The target was a DUF600 family protein from Propionibacteriales.

Target sequence: MKDEAQESLTAVAKALARAASAGWTRAELRITAAGGMTETEVDVQLADGSVDTSAGLDREGRVAAYELRERMYEVGKGSWYNARVVLVPSGEVSVEFDYERPPFDGDADAELLIADQESWPRDAELLPVWHPSRG

Starting nanobody, numbered sequentially along the chain: QVQLQESGGGLVQAGGSLRLSCAASGSNSNIILMGWYRQAPGKQRELVAAILLDVHSNYANSVKGRFTISRDNAANTVYLQMNSLKPEDTAVYYCNVKRLGSGFRLPDYWGQGTQVTVSS

Predicted complex (target, then binder):
């Protein structure tokens, strides 16, 4: 991972930590992105077993999430469509990058996906079978 | 490639105070947890206090209200302010850092330790 991408990932983790309210036992961030559009969702598990689904990244965190995908771009490979970050108070962190499943749970318009491929191209053989740019 | 330097230990009377410092040098952009463990003779190393991502502090129950952890991000230095010290706090105190890696478990970094001795 390039130094700039590592900095963005750490900034995303910091933003997730800021979103985790008092009493949290687990925080999960999901990022989905294509064509310059980035959406984030945060779930915070609390000590009483409940899940706070109203939490979200602040502006700095949303910027870091966008920058993370951009900084992870590699010529030929492209970048990921979905990412998942899980943080617990002990400092254990889980990070997963998904290059295969459609962004936005498959709800992205073909135009957005084509624009993403034009801006952040993958080699044709690395495009998922569902991708509209796949010949 | 992270080196840790602890300082601030020593001998102090019960009820006294000490401030421990741990400075991280080298490549440290992926450090997500900085904290302190301690080990008394014949006992297992135990968590004392840690600060996660400069946001959340965590303390052992035995030190809550007496110890305070803080971090100077510009200096990449973590501090442990230890007040109302008790003979039971006598131990070697170790700085510990945890890193965020690119999908591989990275080993923690540990300092060499600094002795804290609390006389009654």
């Amino acid at each position: 991972m390039k130094d700039e991408a590592q900095e963005s990932l750490t900034a995303v983790a910091k933003a997730l930590a800021r979103a985790a309210s008092a009493g949290w036992t687990r925080a999960e961030l999901r990022i989905t992105a294509a064509g310059g559009m980035t959406e984030t969702e945060v779930d915070v598990q609390l000590a009483d077993g409940s899940v706070d689904t109203s939490a979200g990244l602040d502006r700095e965190g949303r910027v870091a999430a966008y920058e993370l995908r951009e900084r992870m771009y590699e010529v030929g490979k492209g970048s990921w469509y979905n990412a998942r970050v899980v943080l617990v108070p002990s400092g254990e962190v889980s990070v997963e990058f998904d290059y295969e499943r459609p962004p936005f749970d498959g709800d992205a318009d073909a135009e957005l996906l084509i624009a993403d491929q034009e801006s952040w191209p993958r080699d044709a053989e690395l495009l998922p079978v569902w991708h509209p740019s796949r010949g | 490639q992270v080196q840790l330097q602890e300082s601030g230990g020593g001998l102090v009377q019960a009820g006294g105070s000490l401030r421990l410092s741990c400075a991280a040098s080298g490549s440290n952009s992926n450090i997500i947890l900085m904290g302190w463990y301690r080990q008394a003779p014949g006992k297992q190393r135990e968590l004392v206090a840690a600060i996660l991502l400069d946001v959340h502090s965590n303390y052992a129950n035995s030190v809550k209200g007496r110890f305070t952890i803080s971090r100077d991000n510009a200096a990449n230095t973590v501090y442990l302010q230890m007040n109302s010290l008790k003979p039971e706090d006598t131990a070697v105190y170790y700085c510990n850092v945890k890193r965020l890696g690119s999908g591989f478990r990275l080993p923690d970094y540990w300092g060499q330790g600094t002795q804290v001795t609390v006389s009654s």

Every structure and binding effect described here was predicted by computer rather than measured.

## Trial 1: V55Q and L100V

With V55Q and L100V together, the nanobody was predicted to bind much more weakly than the starting design. Its V55, in CDR2, had rested against the target's helical A17 and R18. Its L100, in CDR3, had touched target L9 and V93 and made a backbone hydrogen bond to Q6. The variant could not be placed reliably, so we could not tell whether the polar glutamine, the shorter valine or both were responsible.

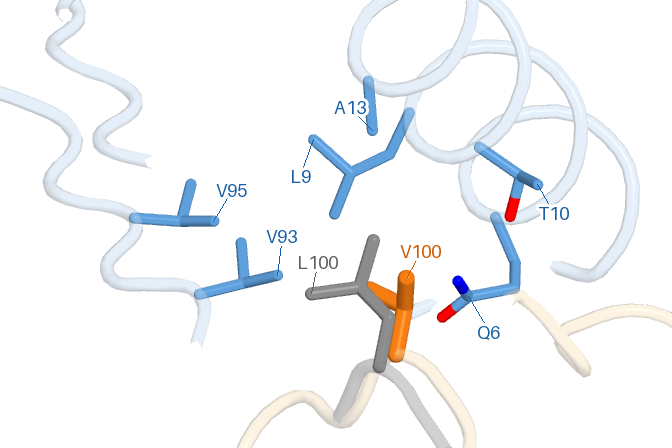
L100V, laid onto the earlier pose near target Q6, L9 and V93, with the old side chain gray, the new one orange and target residues blue. Throughout, dashed lines are the polar contacts of just the one model drawn; only those that persist from model to model count as bonds in the text.

## Trial 2: S102T

S102T, in CDR3, was predicted to bind about as well as the starting design. Serine had touched the target's M1, and threonine, with its extra methyl group, also reached F97. Meanwhile the binder's K98 lost contact with target G91. Gain and loss may have cancelled, and the substitution was dropped.

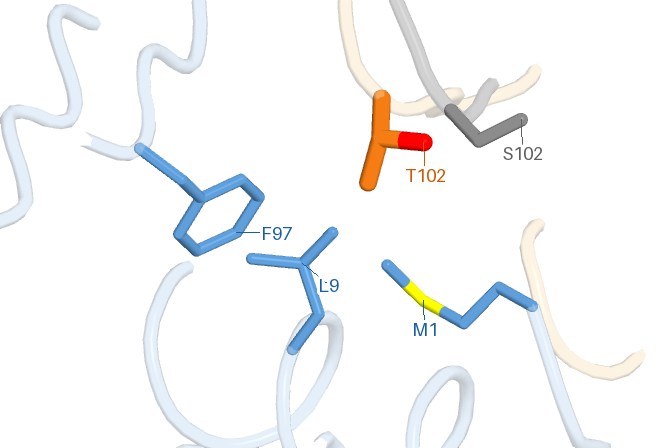
S102T beside target M1, L9 and F97.

## Trial 3: N28Q and L100I

Combining N28Q with L100I gave a nanobody predicted to bind more tightly. Position 28, in CDR1, made no lasting contact before or after. Isoleucine at 100 kept leucine's contacts with target Q6, L9 and V93 and added V95, on a strand. Its different branching may have suited this hydrophobic patch, though neither substitution was tested alone. Both entered the working design.

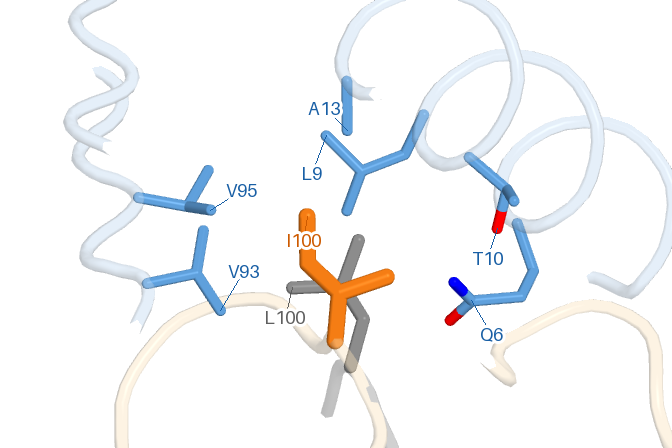
L100I among target Q6, L9, V93 and V95.

## Trial 4: L33P and G101L

The pair L33P and G101L was predicted to bind far worse than the working design, and was discarded. The binder's L33, in CDR1, had only grazed target P89, S90 and G91, while G101, in CDR3, had brushed Q6, L9 and V95. No trustworthy complex emerged. Introducing proline and removing glycine both restrict the backbone, so either could have distorted a loop.

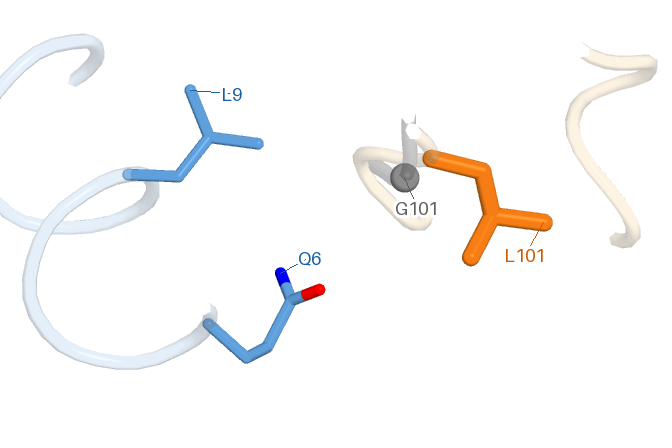
G101L near target Q6 and L9.

## Trial 5: I32D

After I32D, the nanobody was predicted to bind much more weakly. This CDR1 isoleucine had lain against the target's V93, and with aspartate the binding arrangement became uncertain. A charge beside a valine gives up hydrophobic contact with little in return, though the result could not separate charge from shape. I32 stayed.

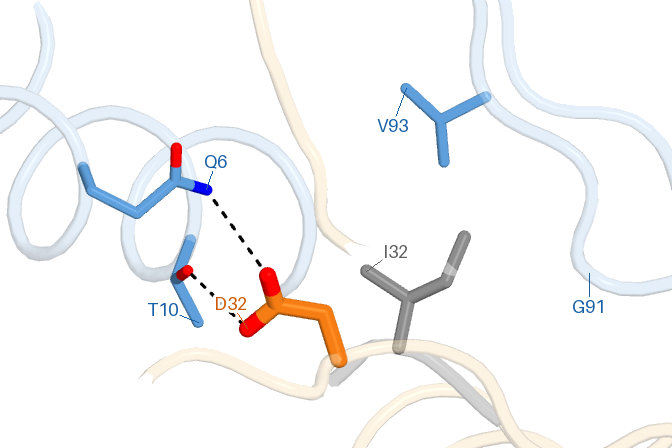
I32D near target G91 and V93.

## Trial 6: L106M

L106M, in CDR3, was predicted to bind better, and it joined the working design. Leucine had made no consistent contact, whereas methionine reached the target's V93, perhaps because its unbranched chain could bend into the available space.

The rest of the interface shifted too. The binder's I100 let go of target V93 and V95, and its V55 gained K14. Target T10 traded a backbone hydrogen bond from binder S29 for a hydrogen bond and close contact with N30. The predicted benefit may have come from this whole adjustment.

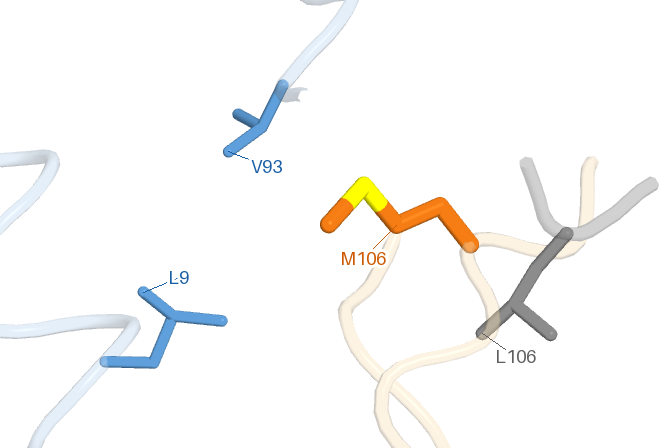
L106M beside target L9 and V93.

## Trial 7: I32L

With I32L, the design was predicted to bind far more weakly. Isoleucine had been sitting against target G91 and V93, and its isomer left the complex poorly defined. Leucine is about as large and as hydrophobic, which suggested that the site depended on isoleucine's branching close to the backbone. The substitution was rejected.

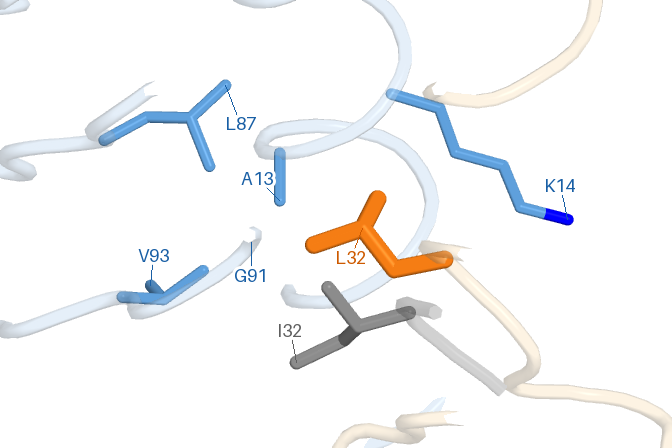
I32L near target L87, G91 and V93.

## Trial 8: F104V and M106W

Two CDR3 substitutions, F104V and M106W, gave a variant predicted to bind much worse. The binder's F104 had nestled among target A5, Q6, L9, M72 and F97, and M106 had touched V93. Neither replacement held onto the target. Binder N30 also lost target T10, and I100 lost Q6.

Valine was plausibly too small to replace the ring, and tryptophan too bulky to replace methionine, but their effects could not be separated. Neither was kept.

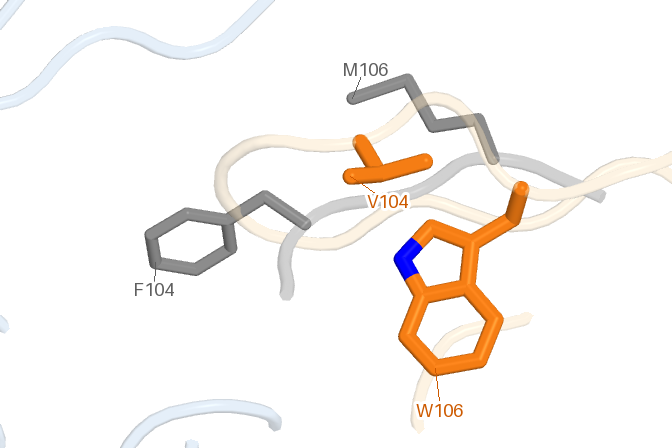
F104V and M106W, with the old binder laid onto the new pose and no target residue close enough to draw.

## Trial 9: M106I

M106I alone was predicted to bind far more weakly, so methionine remained. The contact with target V93 disappeared, and the binder's I32, V55 and F104 lost target G91, K14 and A5, respectively. Leucine, tryptophan and now isoleucine had all failed to engage the target from here. The site seemed to need a slender, flexible chain as well as hydrophobicity.

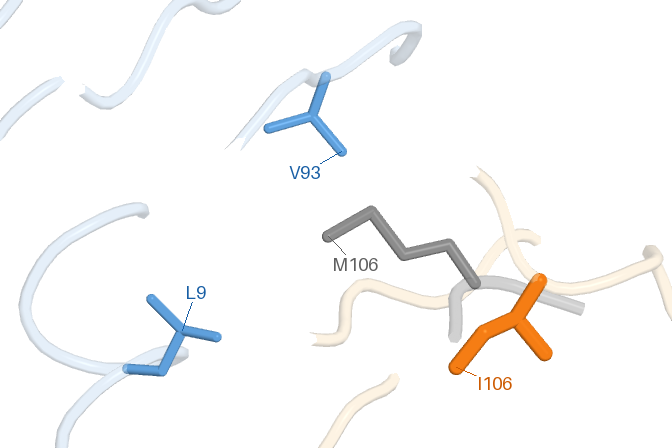
M106I near target L9 and V93.

## Trial 10: V55L

The nanobody carrying V55L was predicted to bind much worse than the working design. Valine had fitted against target K14, A17 and R18, on the helix surface, while leucine yielded no dependable placement. Like the glutamine tried earlier, it reaches farther than valine, so space may have been limiting. V55 was retained.

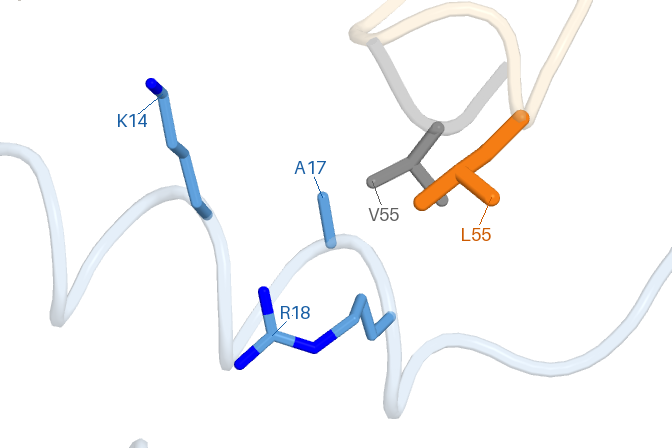
V55L beside target K14, A17 and R18.

## Trial 11: I32F

I32F was predicted to bind far worse and was set aside. In place of isoleucine's contacts with target G91 and V93, we had no credible arrangement to inspect. The ring may have been too large. With aspartate and leucine also poorly tolerated, a specific shape requirement was the simplest reading.

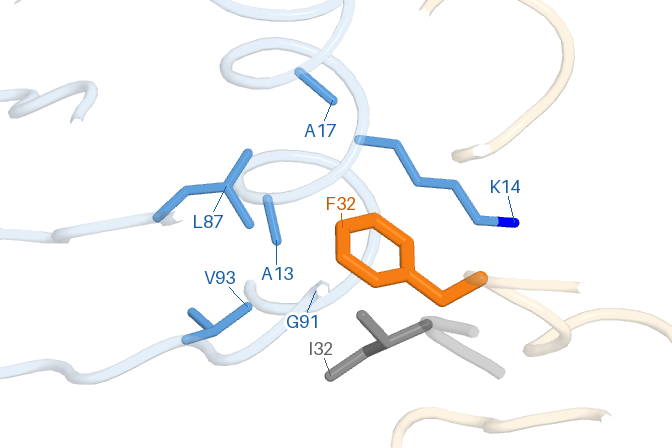
I32F near target L87, G91 and V93.

## Trial 12: V55E

Changing V55 to glutamate, V55E, produced a design predicted to bind much more weakly. Valine's neighbours on the target, K14, A17 and R18, include positive charges that could in principle pair with an acid, yet the model settled on no convincing complex. Valine probably fitted compactly against A17 and the hydrocarbon stems of the lysine and arginine, where longer side chains struggled whatever their charge. It stayed.

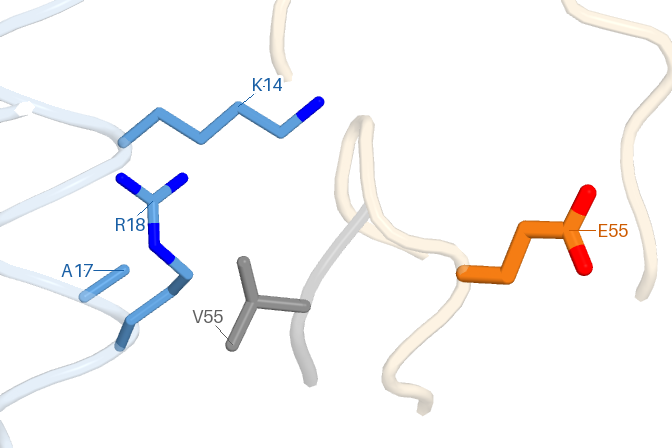
V55E, laid onto the earlier pose beside target K14, A17 and R18.

## Trial 13: L33N and N58R

With L33N and N58R, the nanobody was predicted to bind neither clearly better nor clearly worse. Where leucine had skimmed target P89, S90 and G91, asparagine formed a hydrogen bond to the G91 backbone. Position 58, in CDR2, stayed at the fringe, with asparagine near target P89 and arginine near P89 and S90.

Elsewhere, the binder's I31 and D54 engaged target K14, and its L52 exchanged W24 for G91, but I32 lost both G91 and V93. The new polar contacts may merely have offset lost packing. The working design was unchanged.

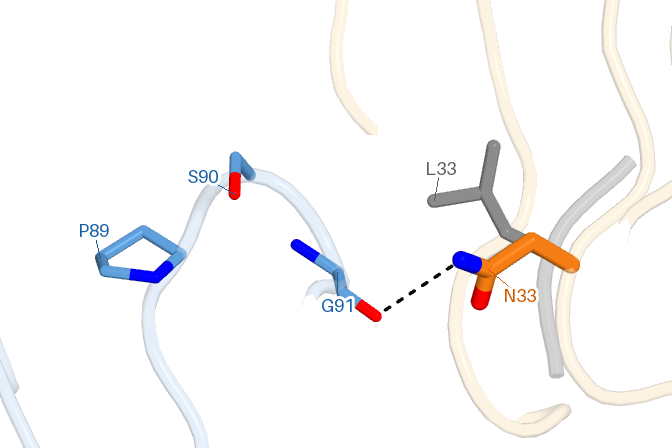
L33N beside target P89, S90 and G91.

## Trial 14: L52K and R99P

L52K together with R99P was predicted to bind far more weakly. The binder's L52, in CDR2, had occupied a hydrophobic patch formed by target W24, L87 and P89, while R99, in CDR3, had no regular partner on the target. The variant's position was unresolved. Burying lysine's charge could have been costly, and proline could have reshaped CDR3. Both were abandoned.

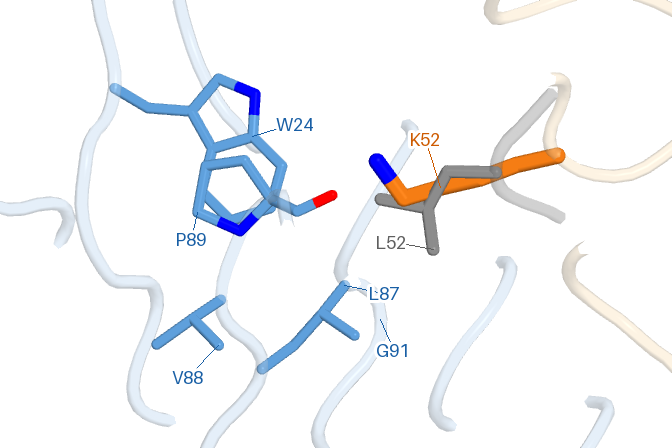
L52K, laid onto the earlier pose near target W24, L87 and P89.

## Trial 15: P107L

The CDR3 substitution P107L was predicted to bind more tightly and was carried forward. Neither proline nor leucine made sustained contact with the target, so direct packing did not explain it. Nearby, the binder's F104 gained target V95, while I100 lost T10. Removing proline's constraint may have let the loop seat F104 better.

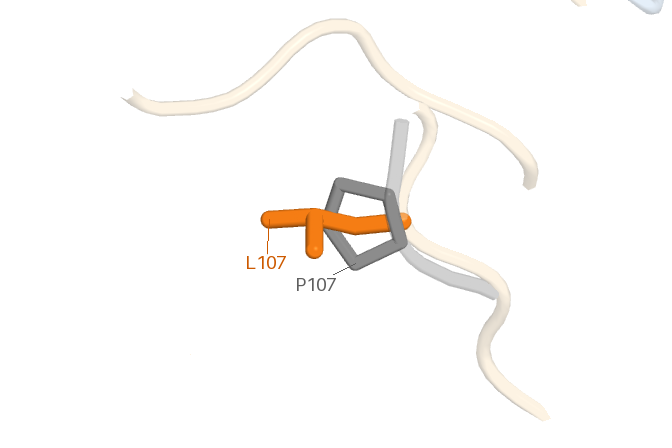
P107L, with no target residue close enough to draw.

## Trial 16: D54F

With D54F, in CDR2, the design was predicted to bind worse. Aspartate had formed a salt bridge with target K14 in the starting design, but by now it only brushed that lysine, as did phenylalanine. The contacts therefore explained little. Losing a loose charge attraction, or exposing a hydrophobic ring, might have mattered. D54 was kept.

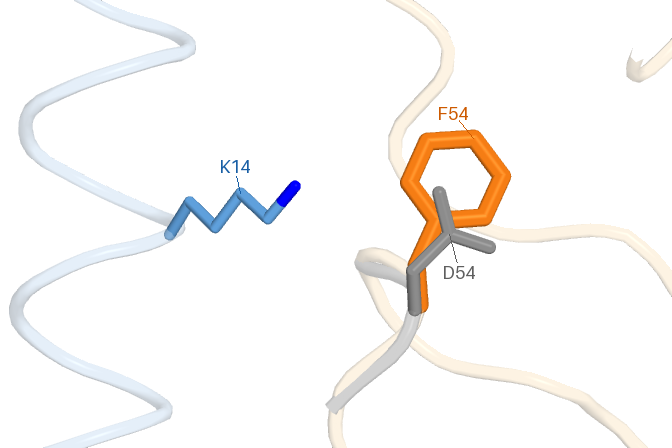
D54F near target K14.

## Trial 17: L33F and F104Y

The combination of L33F and F104Y was predicted to bind more weakly, and was not adopted. Phenylalanine at 33 touched target S90 and G91, just as leucine did in the working design. Tyrosine at 104 kept target A5, Q6, L9, M72 and F97 but lost V95, while the binder's M106 gained target E92. The added hydroxyl may have suited this largely nonpolar pocket poorly, although L33F could also have contributed.

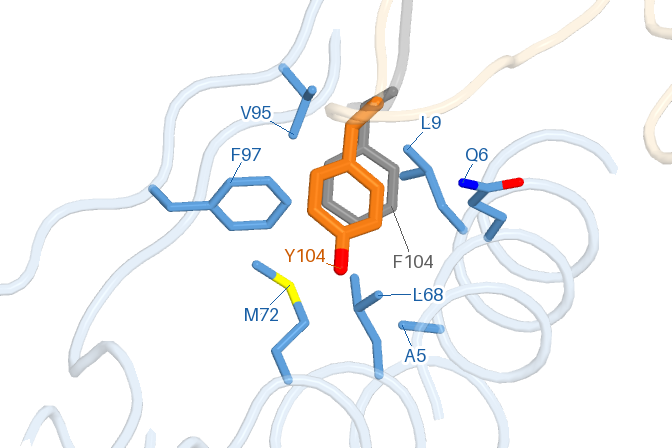
F104Y among target A5, Q6, L9, M72, V95 and F97.

## What this target favored

The best design came from trial 15 and carried N28Q, L100I, L106M and P107L. It was predicted to bind far more tightly than the start, with a confidently modelled interface.

Final sequence: QVQLQESGGGLVQAGGSLRLSCAASGSQSNIILMGWYRQAPGKQRELVAAILLDVHSNYANSVKGRFTISRDNAANTVYLQMNSLKPEDTAVYYCNVKRIGSGFRMLDYWGQGTQVTVSS

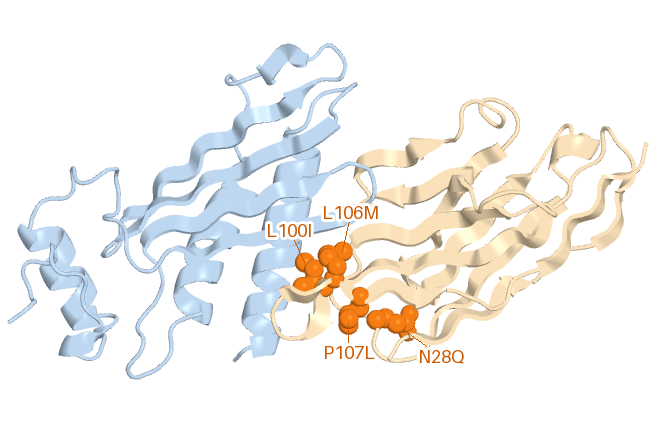
The whole final complex, with the target pale blue, the binder pale orange and side chains that differ from the start as orange spheres.

The predictions favored closely fitted hydrophobic side chains across the target's helices and strands. In the binder's CDR3, that meant phenylalanine at 104 in the pocket around target L9, M72, V95 and F97, isoleucine at 100 against Q6 and L9, and flexible methionine at 106 on V93. Leucine was preferred to proline at 107, apparently for indirect reasons.

In CDR1, they favored isoleucine at 32 against target G91 and V93. In CDR2, they favored compact valine at 55 against the helix, with L52 and L53 covering the nonpolar surface around target A13, A17, W24 and L87. Polar support came from binder N30 bonding to target T10, H56 and N58 bonding to the backbones of A17 and P89, and K98 pairing with E92, though most of these were never tested individually.

The predictions argued against longer side chains at 55, even oppositely charged to the target's lysine and arginine, against an aromatic at 54, and against branched or bulky replacements at 106. They also discouraged every replacement tried at 32, including leucine. On this target, keeping a side chain hydrophobic was not enough unless its shape fitted too.